# A nanobody against a ChrR-like cupin: reading the interface side chain by side chain

The starting design was a 112-residue nanobody (VHH), modelled against a ChrR-like cupin domain-containing protein from Pseudomonadota. Every structure and every change in binding described here came from computation, and none was observed in an experiment.

Target sequence: MTVYQFDESNIRWHTIEGFDHLSYFIYEVDEINKGVDLLFKFSANQKIALHRHKANYRTLVVQGELRIYRPNGELKEIRPVGSYVATDAGGEPHTEGGGDQDVVVFFSNRNVADVIYEILDDDLQPIATFGLPEFKALLKAQST

Starting nanobody: EVQLVESGGGLVQAGGSLRLSCVASGIILEGRIVAWYRQPPGNERDWVATIYLERRIYADSVKGRFTVSRDNAKNTLYLQMNSLEPEDTATYYCWDMKTDIWGQGTLVTVSS

The predicted pose of the binder on its target:
């Protein structure tokens, strides 16, 4: 039986100080068409910072399984490898992470007006934001 | 052995100003997500302001009156509070997101 494994050998993973359990690799920041395409890797059995999506986005799980949780920590959804989901901006806050192994997910953020992600504290206050300028800076740092 | 130590609190009349400091040791503040929170007497802790790289964001209740900043040479986070109101009375804390470490707090009392 052939075991599927996403080949990460040509992916140079990067991290963001303060954001545990998350690595990224940005493919494109499109300032003209207002989009960001990237991979996220989320750690096995962990949860990243609580957040809300402020832009339309698509996800494709390329390795492992994506576990999505409500703000109170309850498991909401599991997306196995190969899952493609289209989501509009303005959904409920959530967090996510890997299953028994790290998960790799392709994210395509589209129709970005200003903010792509709001990072939230436990009281749902937006304590940090990421939009096109932030991803442009991350992409520039990545190319070194 | 990461420590955050707030200072600069005190009694001030409404309309006045104070500058709070948060000195960090065991971590370098540059490049981190660091925030100010406050806890009014008898109430829960509320977010006030965050600094991350060149971005500064604020709770609606303090926009235009408070300014967060960082002095990397001194490894210190500041909160400049202007046009203070009695509702700003609280213990103010600094917080580092990565370590989830809080300072011990500094009390600000705004008298009417």
């Amino acid at each position: 039986m052939t075991v599927y494994q996403f080949d990460e050998s040509n992916i140079r993973w990067h991290t963001i100080e303060g954001f545990d359990h998350l690595s990224y690799f940005i493919y494109e920041v499109d300032e003209i068409n207002k989009g960001v395409d990237l991979l996220f890797k989320f750690s096995a059995n962990q949860k990243i910072a609580l957040h809300r999506h402020k832009a339309n986005y698509r996800t494709l799980v390329v390795q492992g399984e994506l576990r999505i949780y409500r703000p109170n920590g309850e498991l909401k959804e599991i997306r196995p490898v190969g899952s493609y989901v289209a989501t509009d901006a303005g959904g409920e806050p959530h967090t996510e992470g890997g299953g028994d192994q790290d998960v790799v997910v392709f994210f395509s953020n589209r129709n970005v007006a200003d903010v792509i992600y709001e990072i939230l504290d436990d009281d749902l206050q937006p304590i940090a934001t990421f939009g096109l300028p932030e991803f442009k800076a991350l992409l520039k740092a990545q190319s070194t | 052995e990461v420590q955050l130590v707030e200072s600069g609190g005190g009694l001030v009349q409404a309309g006045g100003s104070l500058r709070l400091s948060c000195v960090a040791s065991g971590i370098i503040l540059e490049g981190r997500i660091v925030a100010w929170y406050r806890q009014p007497p008898g109430n829960e802790r509320d977010w006030v302001a965050t600094i991350y790289l060149e971005r500064r964001i604020y709770a609606d209740s303090v926009k235009g009156r408070f300014t967060v900043s960082r002095d990397n040479a001194k490894n210190t986070l500041y909160l400049q509070m202007n046009s203070l109101e009695p509702e700003d009375t609280a213990t103010y804390y600094c917080w580092d997101m990565k370590t989830d470490i809080w300072g011990q707090g500094t009390l600000v009392t705004v008298s009417s």

Residues are numbered sequentially along each chain, not by an antibody numbering scheme.

The nanobody sat across a target strand running from I127 to G131. Its T50, in CDR2, hydrogen-bonded to the backbone of target I127, while binder W47, T50, I57 and W95 packed around that residue. Further along, binder Y52 lay against target F130, and binder R55 reached target T129 and the helix residue E134.

On another side, binder R32, I33, M97 and K98 met the target loop around E17, G18 and F19. In the framework, Y37 hydrogen-bonded to target D121, and E44 lay near the similarly charged target D123.

Each mutant was built on the best design so far, called the reference, and compared with it.

## The strand and the nearby loop

The first mutant changed W to L at position 95, in CDR3, and was a poorer predicted binder. The tryptophan had packed against target I127. With leucine the model could not place the nanobody confidently, so there were no new contacts to read. Leucine is hydrophobic too, which suggests that the size or flat face of the indole ring mattered. W95 stayed.

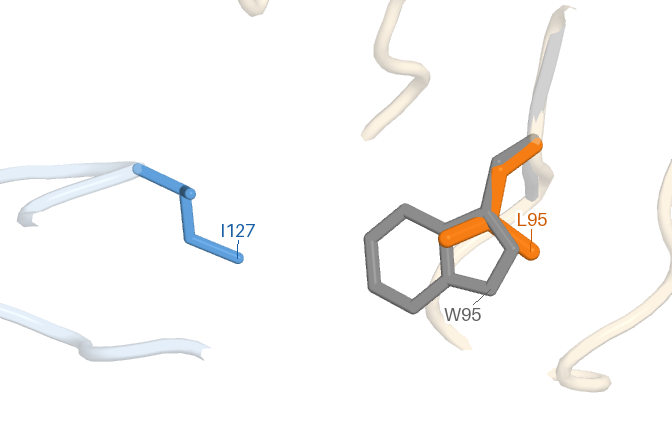
W to L at position 95 beside target I127, overlaid on the reference pose, with the old side chain gray, the new one orange and target residues blue. In every panel, a dashed line is a polar contact in that particular model; the text counts only contacts that most of the models share.

Changing R to V at position 55, in CDR2, was predicted to destabilize the complex. The arginine had hydrogen-bonded to target T129 and both packed against and formed a salt bridge with E134. The mutant had no reliable pose. A short, uncharged valine cannot supply those polar contacts, a plausible reason for the loss, and the edit was dropped.

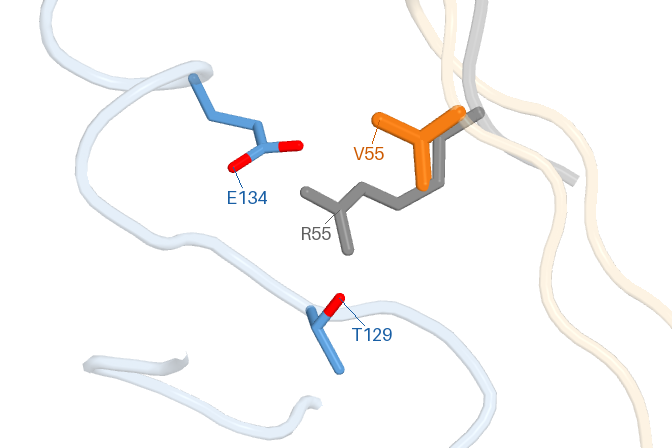
R to V at position 55, with target T129 and E134.

The next mutant combined I to L at position 57 with K to E at position 98, and the modelled interaction got weaker. Binder I57 had rested on target I127 and A128. Binder K98, in CDR3, had lain against target E17 and G18 and paired with D20.

The mutant's position on the target was uncertain. A glutamate might have been repelled by the acidic loop, or leucine's different branching might have suited the strand less well. These possibilities could not be separated, and neither edit was kept.

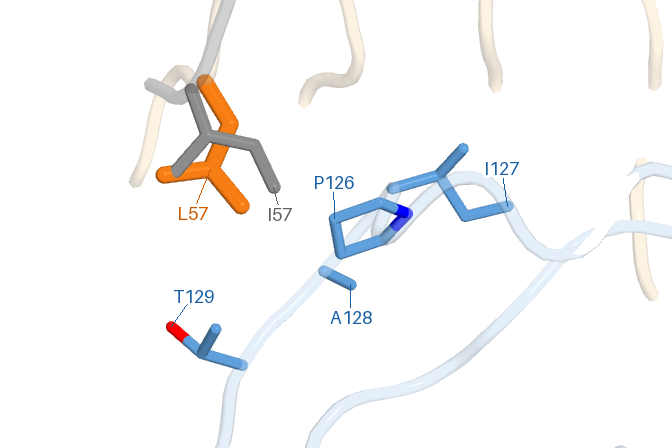
I to L at position 57, with target P126, I127, A128 and T129.

With G to R at position 31, in CDR1, the nanobody was less likely to bind, by the model. The glycine had only grazed target E17, and no trustworthy pose emerged for the arginine mutant, so contacts did not explain the result. Glycine permits backbone shapes that other residues resist, and CDR1 may have relied on one. The starting design remained the reference.

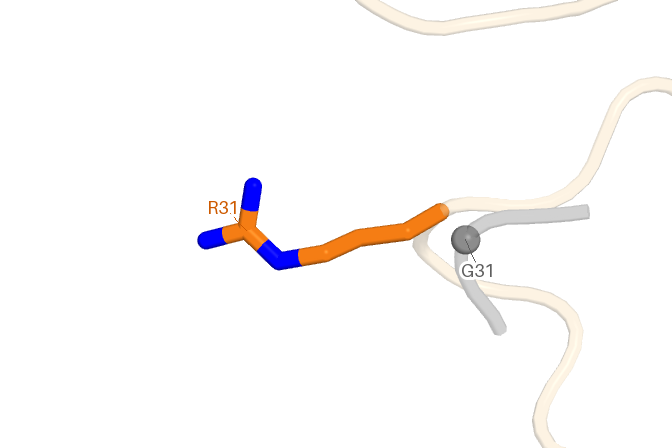
R in place of G at position 31, with no target residue close enough to be drawn.

## Position 53 in CDR2

The edit L to M at position 53 was predicted to stabilize the complex greatly. The leucine had made no lasting contact with the target, whereas methionine packed against E134, A137 and L138 in the helix. Its longer, unbranched side chain probably reached a surface that leucine could not.

Other binder residues also gained packing: I33 against target A128, Y52 against E134, and R55 against T129. This mutant became the reference.

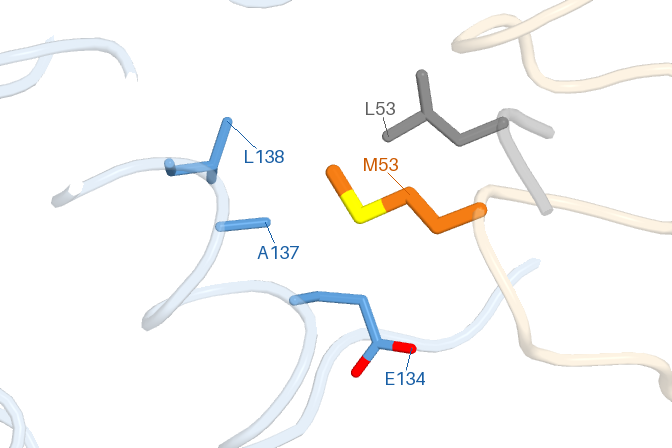
L to M at position 53, with target E134, A137 and L138.

A mutant with M to S at position 53 was expected to be a much weaker binder. Methionine's packing on the helix gave way to a complex that the model could not settle. Serine is small and polar, and taken with the leucine result, this suggested that the position needed reach as well as nonpolar surface. M53 was retained.

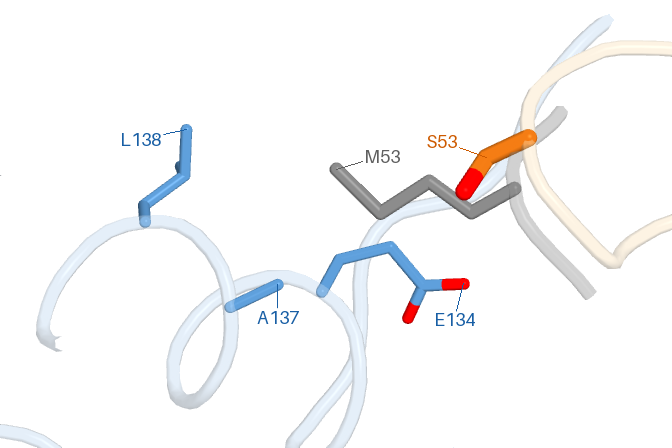
M to S at position 53, with target E134, A137 and L138.

## CDR3 and the strand backbone

Replacing M with R at position 97, in CDR3, left predicted binding about the same. Like methionine, arginine packed against target F19, and it added a hydrogen bond to the backbone of G18. Elsewhere, packing was lost between binder Y52 and target E134, M53 and A137, and R55 and T129. The gain and losses may have cancelled, and the reference kept M97.

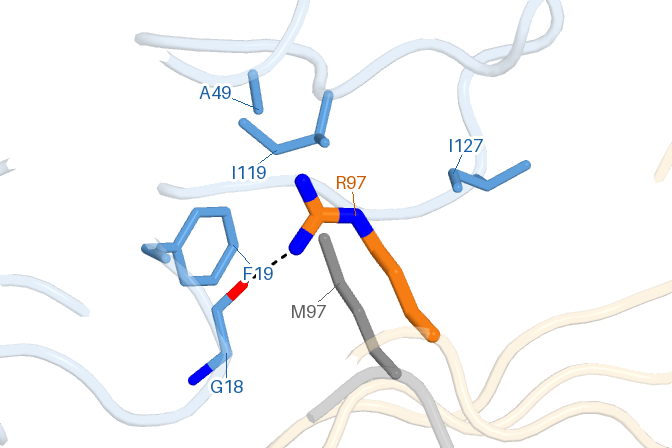
M to R at position 97, with target G18, F19, A49, I119 and I127.

After the edit T to V at position 50, the modelled interaction got far weaker. The threonine had packed against target I127 and hydrogen-bonded to its backbone, and the mutant could not be positioned with confidence. Valine has nearly the same shape but carries a methyl in place of the hydroxyl. That pointed to the hydrogen bond, since burying a backbone polar group without a partner is costly. The edit was discarded.

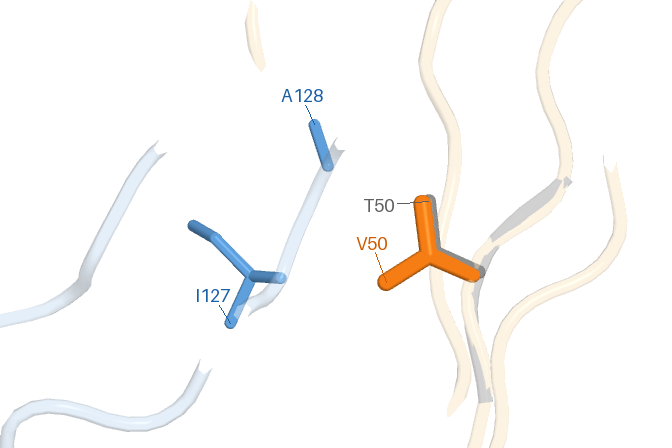
T to V at position 50, overlaid on the reference pose, with target I127 and A128.

The mutant with K to A at position 98 was a better predicted binder. In the reference, the lysine had packed against target E17 and G18, and its salt bridge was now with E17. Alanine kept only the packing on E17, and binder R55 stopped packing against target T129.

The contacts alone did not account for the gain. An exposed salt bridge can contribute little once the cost of stripping water from a flexible lysine and holding it still is paid, which may have been the case here. A98 joined M53 in the new reference.

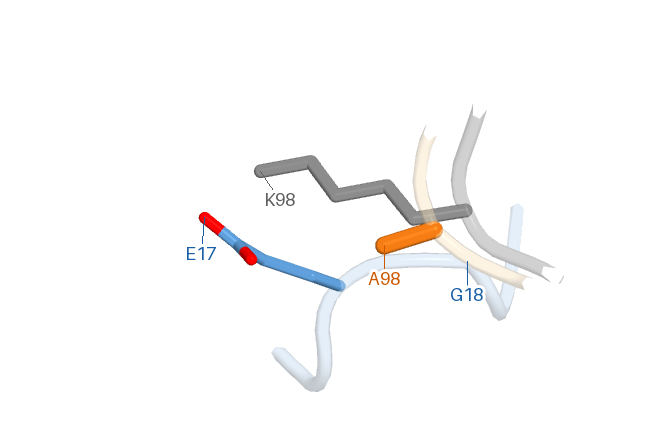
K to A at position 98, with target E17 and G18.

## CDR2 along the strand

Together, Y to W at position 52 and I to A at position 57 were predicted to destabilize the complex. Tryptophan kept the tyrosine's packing on target F130 and E134 and extended it to T129. Alanine only brushed target P126 and I127, where isoleucine had packed on I127 and A128. Binder R55 also traded its hydrogen bond to target T129 for packing.

Thinner coverage of the strand or a disturbed R55 could have been responsible, but neither edit was tested alone. Both were set aside.

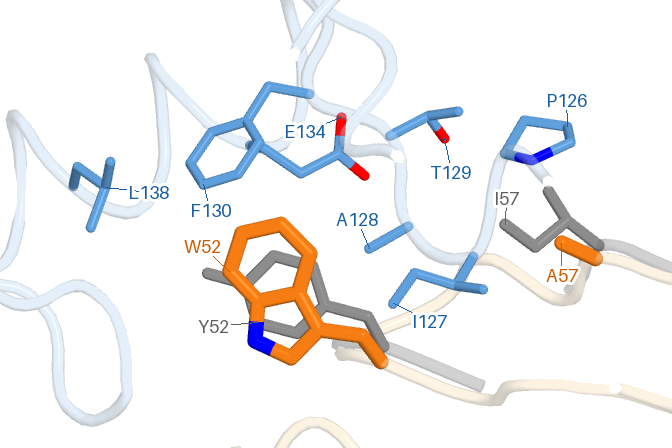
Y to W at position 52 and I to A at position 57, with the target stretch from P126 to F130, plus E134 and L138.

The edit T to V at position 50 was then made on the reference carrying A98, and this mutant was much less likely to bind, by the model. Once more, threonine's packing and backbone hydrogen bond at target I127 were replaced by an uncertain pose. The same result in a second background supported the case for the hydroxyl, and T50 stayed.

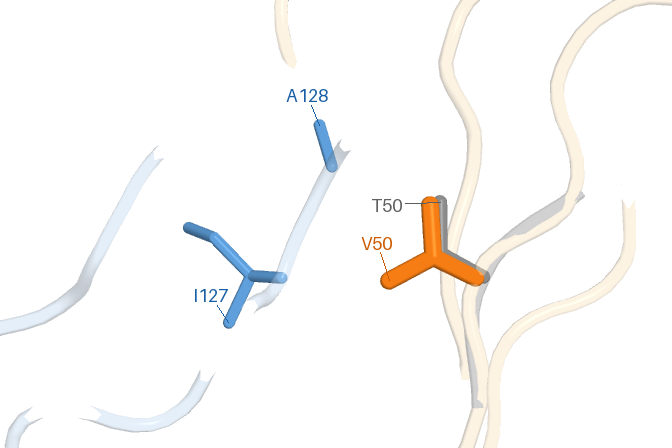
T to V at position 50, overlaid on the reference pose, beside target I127 and A128.

Changing I to H at position 57 made no clear difference to the modelled interaction. Histidine preserved the packing on target I127 and A128, and it both touched T129 and hydrogen-bonded to its backbone. Binder Y37 regained the hydrogen bond to target D121 seen at the start, while Y52 lost its packing on E134. The position apparently tolerated a polar ring that still covered the strand, but the reference was unchanged.

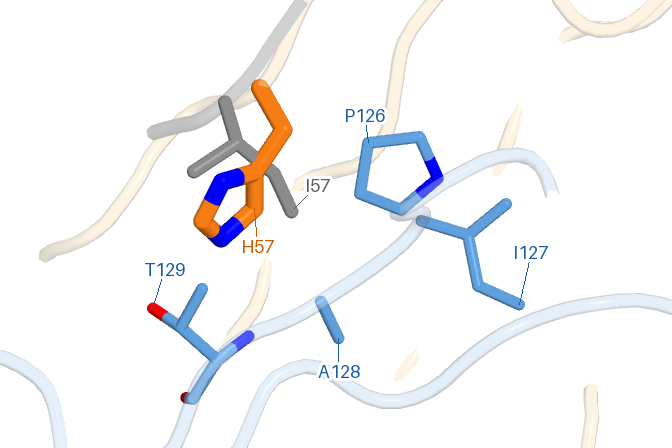
I to H at position 57, with target P126, I127, A128 and T129.

## The CDR2 surface and the target loop

A mutant pairing R to E at position 56 with M to R at position 97 was expected to be a stronger binder. Neither residue at position 56 held a steady contact with the target. At 97, methionine's packing on target F19 was exchanged for arginine's hydrogen bond to the G18 backbone. Binder Y37 bonded to target D121 again, while Y52 and R55 lost packing on E134, and M53 on A137.

R97 alone had been neutral, but that was with K98 still beside it. The gain could therefore have come from E56 acting indirectly, from R97 in its new setting, or from both. The pair was carried into the reference.

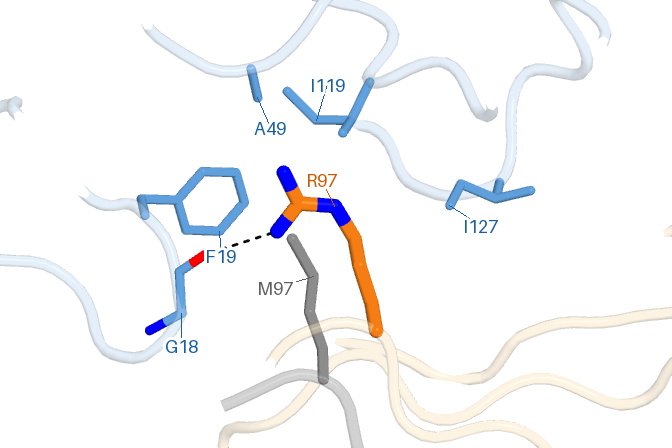
M to R at position 97, with target G18, F19, A49, I119 and I127.

Combining Y to L at position 52 with R to N at position 55 gave a far poorer predicted binder. The tyrosine had packed on target A128 and F130, and leucine kept only F130. In this reference R55 had formed salt bridges with target D114 and E134 and hydrogen-bonded to T129. Asparagine bonded to T129, including its backbone, and touched E134, but had no charge to offer.

New packing of binder R97 on target F19 and A98 on E17 did not compensate. The missing charge was a likely cause, although the smaller residue at 52 may have contributed. Neither edit was adopted.

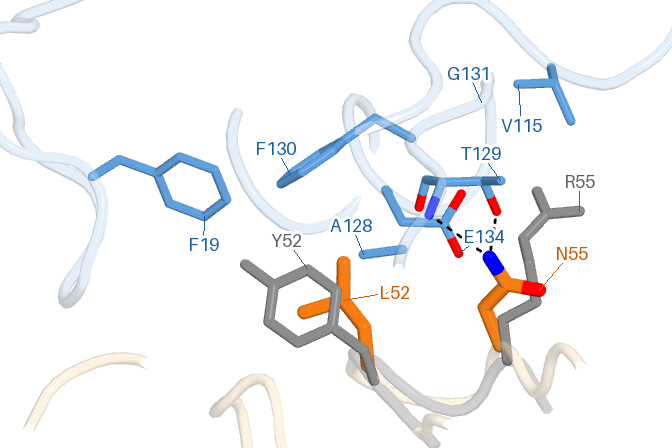
Y to L at position 52 and R to N at position 55, with target F19, V115, A128 to G131 and E134.

## CDR1 and CDR2 at the acidic residues and the strand

With R to Y at position 32, in CDR1, the nanobody was about as likely to bind as before, by the model. Both side chains packed on target E17, and tyrosine substituted a hydrogen bond for the salt bridge. A neutral donor seemed to serve this glutamate about as well as a positive charge. R32 remained in the reference.

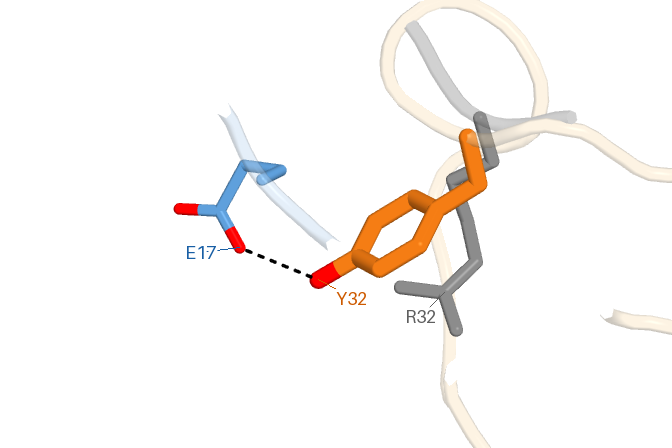
R to Y at position 32, with target E17.

The single edit R to L at position 55 was predicted to destabilize the complex severely. Leucine could not reproduce arginine's links to target D114, E134 and T129, and the model found no dependable pose. Every mutant that made this position uncharged had fared worse, consistent with a need for a long, positive side chain between the acidic residues. The arginine was kept.

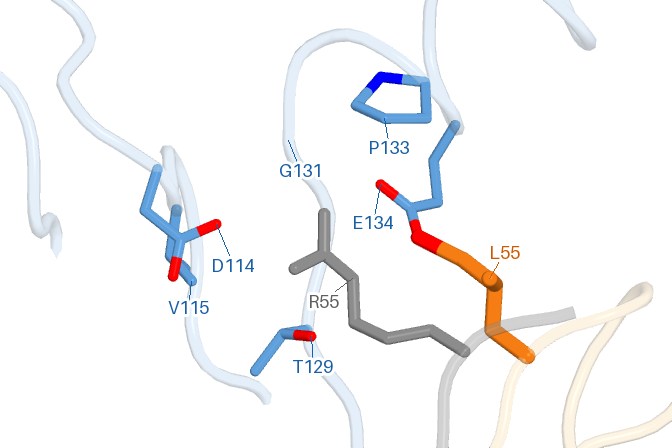
R to L at position 55, with target D114, V115, T129, G131, P133 and E134.

The edit T to R at position 50 gave a mutant expected to be a far weaker binder. Threonine had packed on target I127 and bonded to its backbone, while the arginine mutant had no well-defined placement. Arginine can donate hydrogen bonds but was probably too large for this spot. Alongside valine, it suggested that both small size and a polar group were needed, and the reference stood.

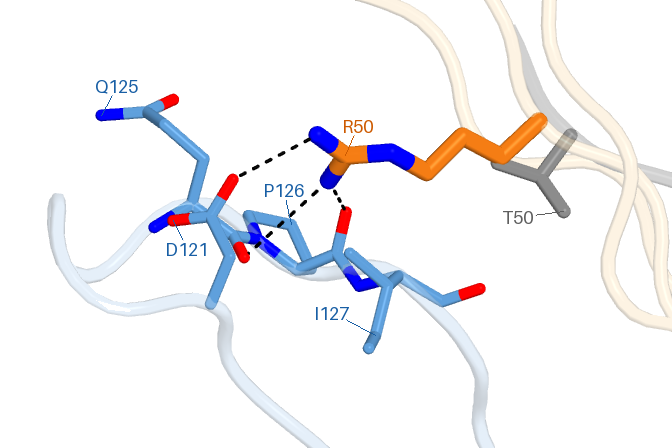
T to R at position 50, with target D121, Q125, P126 and I127.

## The whole interface

The best design carried L to M at position 53, R to E at position 56, M to R at position 97 and K to A at position 98. It was a far better predicted binder than the starting nanobody, and its interface was modelled with confidence.

Final nanobody: EVQLVESGGGLVQAGGSLRLSCVASGIILEGRIVAWYRQPPGNERDWVATIYMEREIYADSVKGRFTVSRDNAKNTLYLQMNSLEPEDTATYYCWDRATDIWGQGTLVTVSS

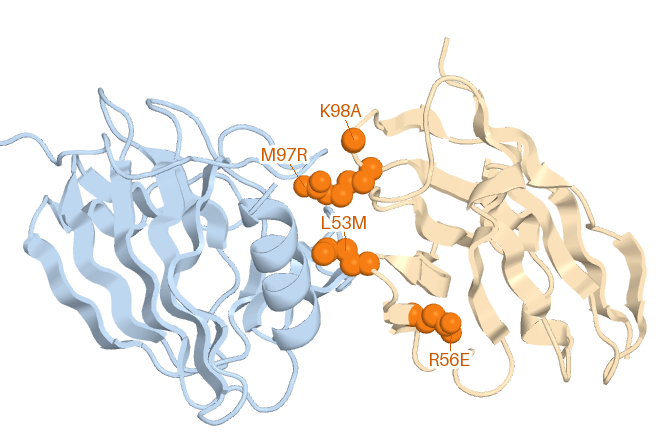
The final complex, with the target pale blue, the binder pale orange and the side chains that differ from the start as orange spheres.

On the target strand, the predictions favored a small hydroxyl-bearing residue at binder position 50 to meet the I127 backbone. Around it they favored a large aromatic at 95 and a side chain that covered the strand at 57, where isoleucine and histidine both served. Binder W47 and Y52 completed this surface, though neither was varied alone.

Toward the helix, they favored arginine at 55, pairing with target D114 and E134, and a long, flexible, nonpolar methionine at 53, against E134 and L138. The target loop was more permissive: arginine or tyrosine served at binder position 32, alanine was preferred to lysine at 98, and arginine at 97 was favored only in a design that also had E56 and A98.

The predictions argued against removing the hydroxyl or adding bulk at 50, neutralizing 55, shrinking 53 or 95, and putting arginine in place of the glycine at 31.